Biochemist: The target is the flagellar protein FliT from Paenibacillus: MDNVIDQLEEITQSIMVSLSHSSFEDLENFVEERQRIIDHINHLKLEKPITSEQFIRLQEILKCDPLILDKMLELKNEASNWLQQRGQAKVRSHAYEMVYTPDSILMDKKN

The starting nanobody, numbered sequentially along its chain, is: QVQLQESGGGLVQAGGSLRLSCAASGNTSRNKATGWYRQAPGKEREFVAAILYRDRINYADSVKGRFTISRDNAKNTVYLQMNSLKPEDTAVYYCASGLFRYWGQGTQVTVSS

The predicted pose of the binder on its target:
């Protein structure tokens, strides 16, 4: 469990440090890797409950989500403005929606 | 919490070199990534370089080939070696942890022509 939380922390800190320099492709790659790690964490939780220390650690990592969301929205708006000037199609938004389903980790400590 | 302190700034002639240091203290075992930013007077803060997990490195295009970022984990210190300095590199340089909302106090770099 701790090594998988380390992986989540590593990719999260990496995107955060370079966030102002990140392209939309960088953010899409981050979202895909983040989801694979979250799925792995959820699988390990079936074998052994997470500890209180692991839960707190995950909460702190996931506090970065609003800042990452703000950057994704910024890039989406820039792409939409560019396309509007050219009279063209919608911005790809699937990665944005995937980033904001972290509740499965925290909700499974339920109740 | 990680606390950061920059050092190594100063006045240098164009073509010269400086090495900046970013010393980390506190809960440094959780610090997986460190970046350098700079801000010139009247300009927005801009990305310079970052060293990430597994020593992956990113540079801004304006500094590629001139600046080198490195890490000494034993000292909890990240370095920015700046070579071939230009007057446009003049700025306050800040380091940031993986949560870049936490900045050091900055160190002034002034490159004279």
């Amino acid at each position: 469990m701790d090594n998988v939380i380390d992986q989540l922390e590593e990719i999260t800190q990496s995107i955060m440090v370079s966030l102002s320099h990140s392209s939309f492709e960088d953010l899409e790659n981050f979202v895909e890797e983040r989801q694979r790690i979250i799925d792995h964490i959820n699988h390990l939780k079936l074998e052994k409950p997470i500890t209180s220390e692991q839960f707190i650690r995950l909460q702190e990592i996931l506090k970065c989500d609003p800042l990452i969301l703000d950057k994704m929205l910024e890039l989406k708006n820039e792409a939409s403005n560019w396309l509007q000037q050219r009279g063209q199609a919608k911005v790809r938004s699937h990665a944005y929606e995937m980033v904001y389903t972290p509740d499965s980790i925290l909700m499974d400590k339920k109740n | 919490q990680v606390q950061l302190q920059e050092s190594g700034g100063g006045l240098v002639q164009a073509g010269g070199s400086l090495r900046l240091s970013c010393a980390a203290s506190g809960n440094t075992s959780r610090n997986k990534a460190t970046g350098w930013y700079r801000q010139a007077p009247g300009k927005e803060r801009e990305f310079v370089a970052a060293i990430l997990y597994r020593d992956r490195i990113n540079y801004a295009d304006s500094v590629k080939g001139r600046f080198t970022i490195s890490r000494d984990n034993a000292k909890n210190t990240v370095y920015l070696q700046m070579n071939s300095l230009k007057p446009e590199d003049t700025a306050v340089y800040y380091c940031a942890s993986g949560l870049f909302r936490y900045w050091g106090q900055g160190t002034q770099v002034t490159v004279s022509s």

Structural biologist: All structures and binding changes here are computed predictions, not measurements.

Biochemist: Which direction does binding move with L52F+S97V+G98W?

Structural biologist: Sharply downward, by prediction. In the starting binder, CDR2's Leu52 rests against the target's Ser14 and Val17, while CDR3's Ser97 and Gly98 skim Val17. The variant cannot be placed reliably. Three larger side chains may crowd this helix, but none can be singled out.

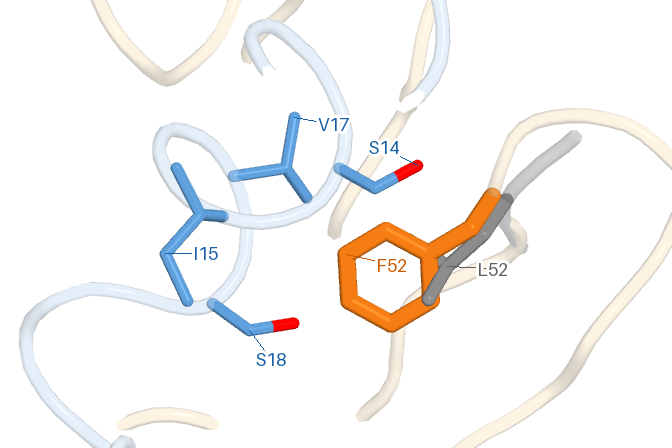
L52F overlaid on the earlier pose near target Ser14, Val17 and Ser18, with old side chains gray, new ones orange and target residues blue. Throughout, dashed lines are the polar contacts of just the one model drawn; the description keeps to bonds found in a majority of the models.

Biochemist: Does N31E+Y59F+L99G bind more tightly than the starting design, our reference?

Structural biologist: No, predicted binding is far weaker, with no trustworthy pose. The binder's Asn31 and Tyr59 only graze the target, whereas Leu99 leans on its Cys64. Glycine removes that hydrophobic side chain, a plausible but unisolated cause.

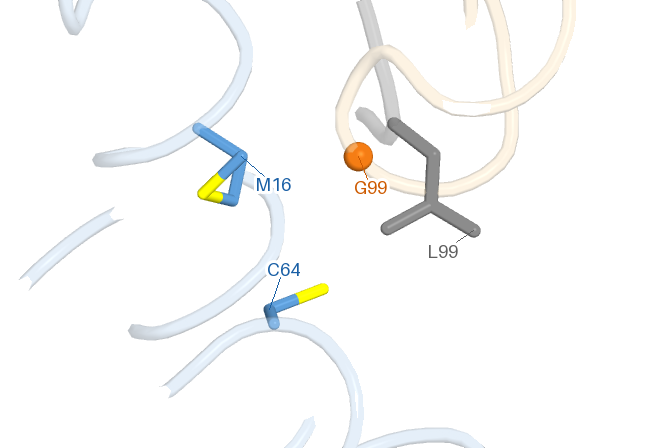
L99G with target Met16 and Cys64.

Biochemist: Does L52H+L99I+F100P cost us any binding?

Structural biologist: No, it brings a large predicted gain and becomes the reference. His52 hydrogen-bonds to the target's Ser14, which leucine's side chain cannot do, and the binder's Arg56 bonds there too. Ile99 reaches beyond Cys64 to the target's Glu9, Thr12, Gln13, Glu60 and Ile61. Pro100 only brushes Met16, where phenylalanine rested. A polar partner for Ser14 and a better-seated CDR3 may both contribute.

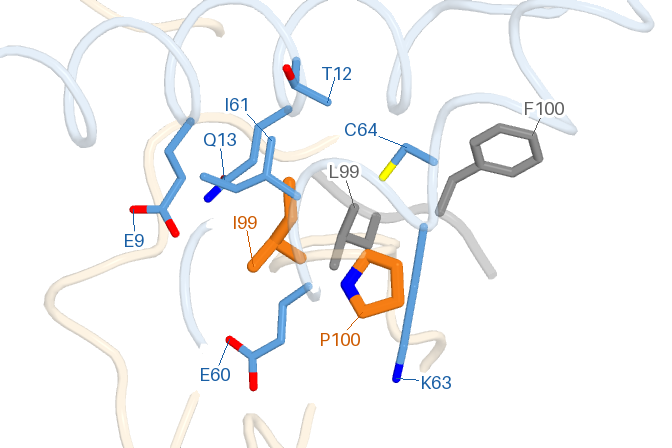
L99I+F100P, with the old binder overlaid on the new pose, near target Thr12, Gln13, Ile61 and Cys64.

Biochemist: Which way does T34V move binding?

Structural biologist: Steeply downward in the model. Either side chain at this CDR1 position scarcely reaches the target's Val17. Yet the binder's Ala33 loses its backbone hydrogen bond to Gln13, and framework Tyr37 loses its packing against Val17. The threonine hydroxyl may support the loop's shape.

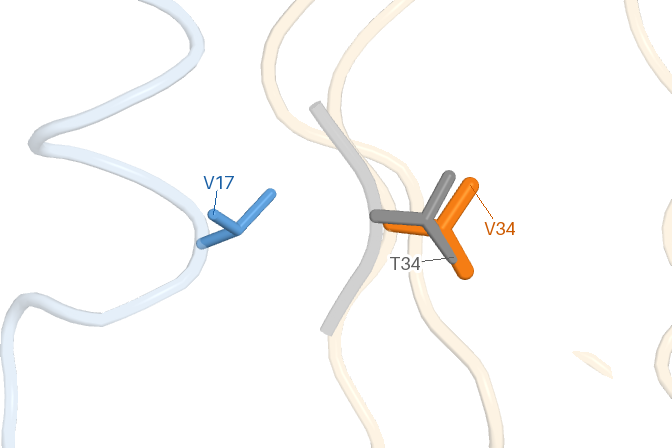
T34V with target Val17.

Biochemist: Is A33G+Y53F+R56H a tighter binder than the reference?

Structural biologist: No, it is predicted to be much weaker, and its placement is uncertain. Glycine removes Ala33's methyl from beside the target's Gln13 and Val17. Phenylalanine drops Tyr53's hydroxyl near Glu10, Ile11 and Ser14, and histidine may be too short to replace Arg56's bond to Ser14. Any of these could matter.

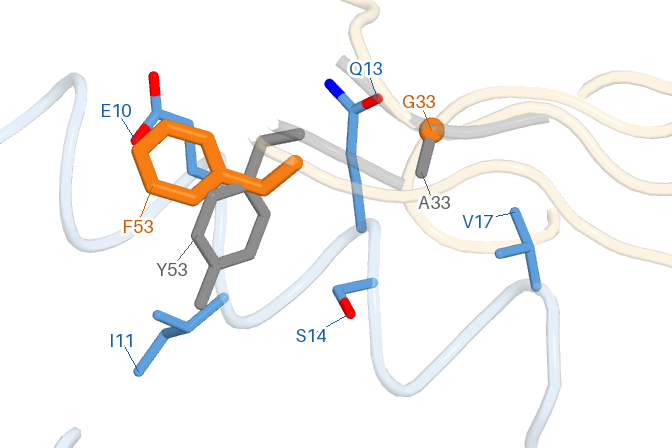
Y53F+A33G overlaid on the earlier pose near target Glu10, Ile11, Gln13, Ser14 and Val17.

Biochemist: Do we lose anything with R30K+A33T+I99T?

Structural biologist: Yes, a great deal of predicted binding, and no dependable pose emerges. In the reference, CDR1's Arg30 forms salt bridges with the target's Glu9 and Glu60. Lysine keeps the charge but changes its geometry, while the threonines add bulk at 33 and polarity at 99. Their effects are inseparable.

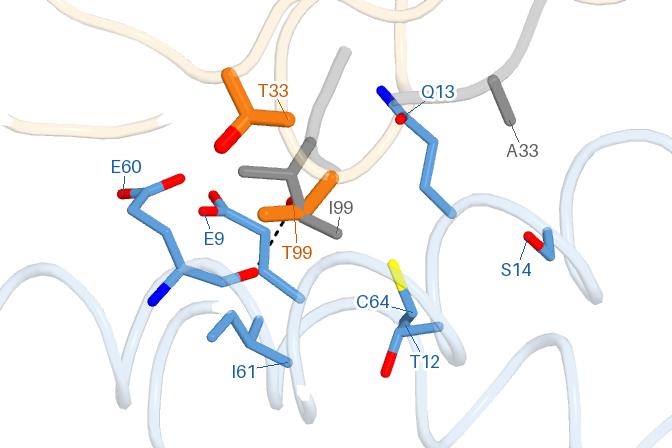
I99T+A33T with target Thr12, Gln13, Ile61 and Cys64.

Biochemist: Where does N31Y+H52N+Y53N take binding?

Structural biologist: Nowhere; the prediction stays about flat, so we keep the reference. Tyr31 remains peripheral, and Asn52 preserves the hydrogen bond to the target's Ser14. Asn53 gives up tyrosine's packing, but the binder's Arg54 and Arg56 gain salt bridges to Glu10 and Asp26, respectively, which may compensate.

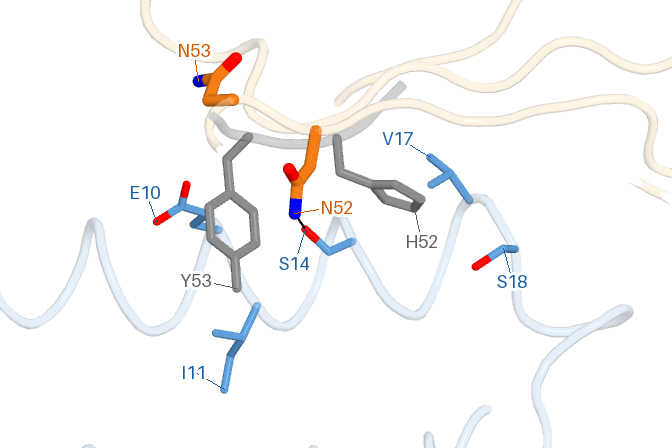
H52N+Y53N with target Glu10, Ile11 and Ser14.

Biochemist: Does K32H bind more tightly than the reference?

Structural biologist: No, computed binding is far weaker. Like Lys32, histidine lies against the target's Glu10 and Gln13 and keeps the backbone bond to Gln13. Elsewhere, the binder's Tyr37 loses packing with Val17, and Arg101 with Met16. The local contacts explain little, though losing a positive charge beside Glu10 could hurt.

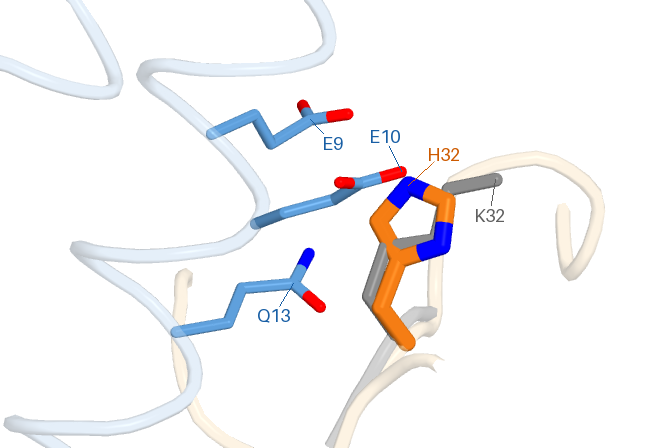
K32H with target Glu9, Glu10 and Gln13.

Biochemist: Does K32Q cost us binding?

Structural biologist: Yes, the predicted loss is large. Gln32 loses the contact with the target's Glu10 and the backbone bond to Gln13, and new hydrogen bonds elsewhere don't make up for it. Both replacements suggest a preference for lysine's long, positive side chain.

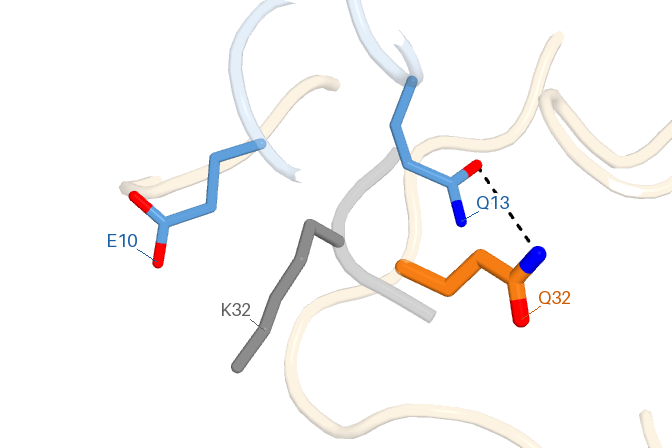
K32Q with target Glu10 and Gln13.

Biochemist: Which direction do we go with N31T+T34Q+Y53G?

Structural biologist: Far downward, the model says. The binder's positions 31 and 34 still make only glancing contact, while Gly53 loses the ring that covered the target's Glu10, Ile11 and Ser14. Asparagine was tolerated there in another combination, so replacing Thr34 again is also a suspect.

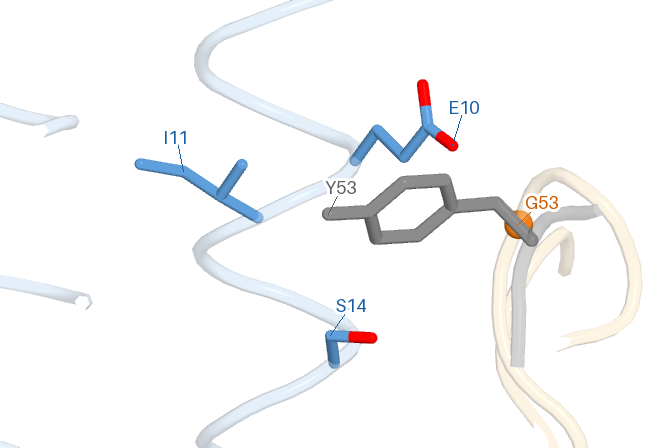
Y53G with target Glu10, Ile11 and Ser14.

Biochemist: Is the R30D variant tighter than the reference?

Structural biologist: No, it is predicted to bind much more weakly. Arg30's salt bridges to the target's Glu9 and Glu60 and its backbone bond to Gln13 vanish, and aspartate finds no lasting contact. A short, negative side chain probably suits those glutamates poorly.

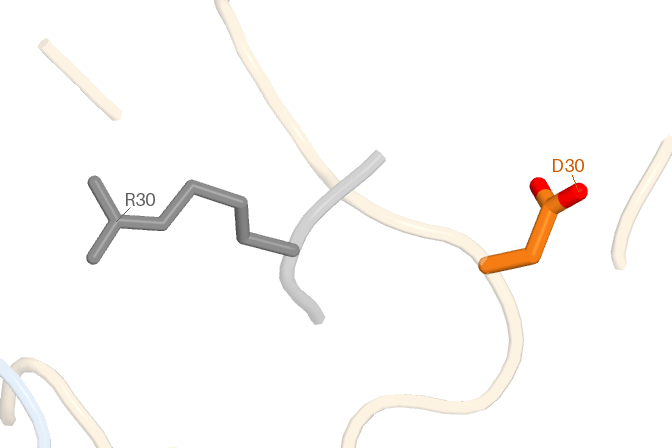
R30D, with the old binder overlaid on the new pose and no target residue near enough to draw.

Biochemist: Is there a cost to A33S?

Structural biologist: No, it gains predicted binding and becomes the reference. Ser33 keeps alanine's backbone bond to the target's Gln13 and its packing against Gln13 and Val17. Nearby, the binder's Lys32 gains a salt bridge to Glu10, and His52 bonds to Ser14's backbone. Serine adds no target contact itself, so it may help by settling its neighbors.

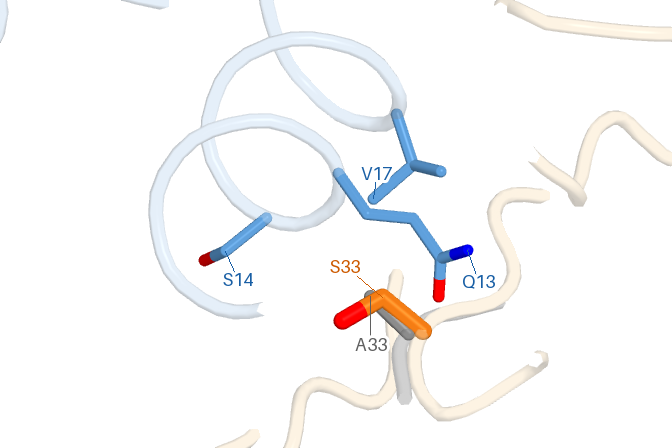
A33S with target Gln13, Ser14 and Val17.

Biochemist: How does binding move with R30Y+G35A+P100Y?

Structural biologist: Strongly downward, by prediction. Ala35 now meets the target's Val17, and Tyr100 hydrogen-bonds to Glu60. But Tyr30 holds no persistent contact, forfeiting arginine's salt bridges. That echoes R30D, although the other mutations may share responsibility.

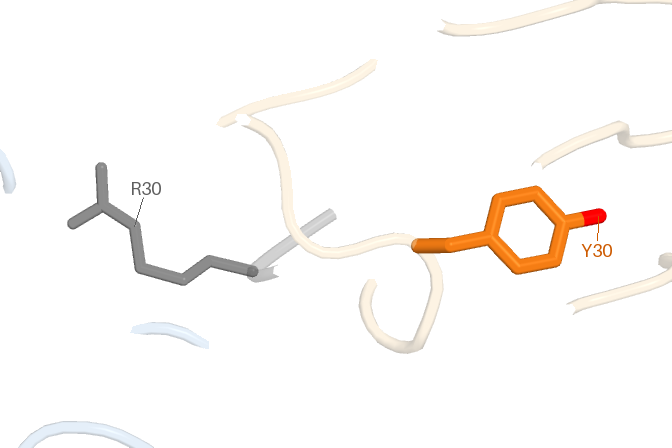
R30Y, with the old binder overlaid on the new pose and no target residue near enough to draw.

Biochemist: Does N31H+H52L+G98N bind more tightly than the reference?

Structural biologist: No, predicted binding is far weaker, without a credible pose. Position 31 was marginal, but leucine cannot supply His52's side-chain hydrogen bonding to the target's Ser14. Gly98's backbone was bonded to Gln13, and asparagine may not fit that close approach.

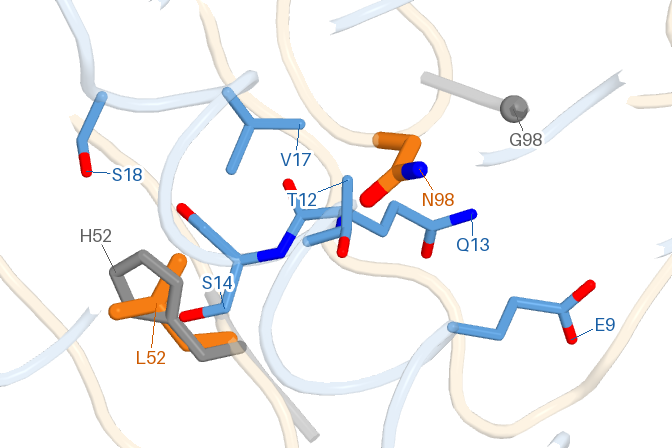
H52L+G98N overlaid on the earlier pose near target Gln13, Ser14 and Val17.

Biochemist: Does N31H+A96Q+S97P cost anything?

Structural biologist: No, predicted binding improves, making this the reference. Like their predecessors, all three residues only skim the target, around Gln13, Met16 and Val17. The binder's Arg101 gains packing against Leu67 but loses a bond to Met16's backbone. Proline might stiffen CDR3, though the contacts don't clearly explain the gain.

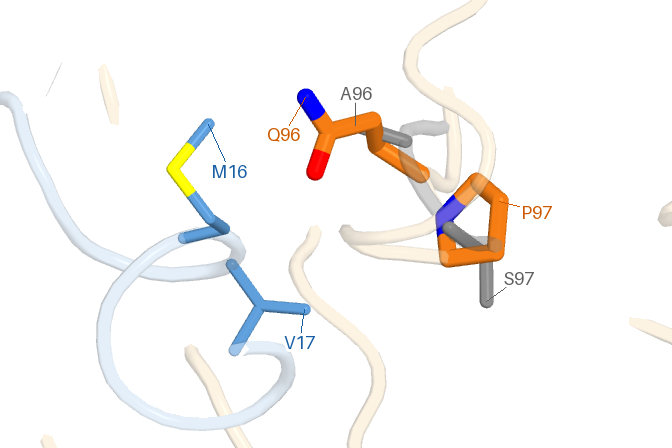
S97P+A96Q with target Met16 and Val17.

Biochemist: Which way does R30Q+S33N+A50I send binding?

Structural biologist: A long way down in the model, and the binder docks differently. Gln30 has no stable partner, Asn33 bonds to the target's Glu9 instead of Gln13, and Ile50 sits near Gln13, whereas alanine bordered Val17 and Ser18. Lost charge and added bulk may together displace the binder.

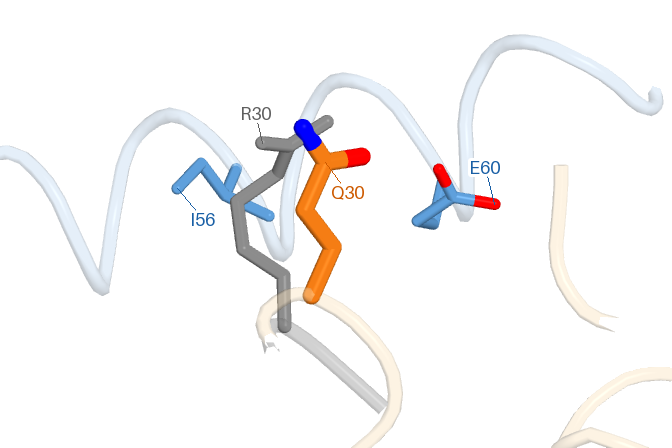
R30Q, with the old binder overlaid on the new pose, near target Ile56 and Glu60.

Biochemist: Is R30D+S33T+P97Q tighter than the reference?

Structural biologist: No, computed binding is much weaker. Asp30 again disengages, and Gln97 remains marginal. Thr33 still touches the target's Gln13 and Val17, but it and Lys32 lose their backbone bonds to Gln13, and Lys32's salt bridge to Glu10 breaks. R30D was damaging alone, so it may account for much of this.

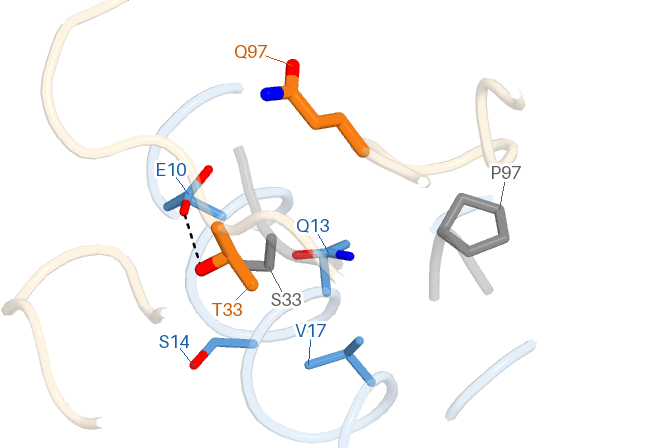
S33T+P97Q with target Glu10, Gln13, Ser14 and Val17.

Biochemist: Which design is best overall?

Structural biologist: The one carrying L52H+L99I+F100P, A33S and N31H+A96Q+S97P. Its interface is modelled with confidence, and it is predicted to bind far better than the start: QVQLQESGGGLVQAGGSLRLSCAASGNTSRHKSTGWYRQAPGKEREFVAAIHYRDRINYADSVKGRFTISRDNAKNTVYLQMNSLKPEDTAVYYCQPGIPRYWGQGTQVTVSS

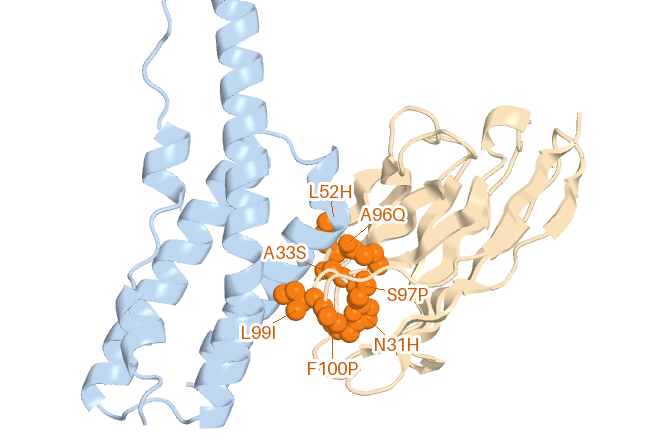
The final complex, with the target pale blue, the binder pale orange and side chains differing from the start as orange spheres.

Biochemist: So what does this target want from a binder?

Structural biologist: The predictions favor positive side chains facing its Glu9 and Glu10, supplied by Arg30 and Lys32, and CDR1 backbone bonds to its Gln13. They favor a small serine at binder position 33, with Thr34 retained, and a hydrogen-bonding residue such as histidine at 52 for the target's Ser14.

The binder's Ile99 provides hydrophobic packing against Thr12, Gln13, Ile61 and Cys64. Its Tyr37, Phe47 and Tyr53 cover the helix from Glu10 to His21, though the ring at 53 appears replaceable.

The predictions argue against removing the charge at binder positions 30 or 32, or replacing Thr34. Bulk at 33 or 98 and a glycine or threonine at 99 also look unfavorable, but that evidence comes only from combined mutations.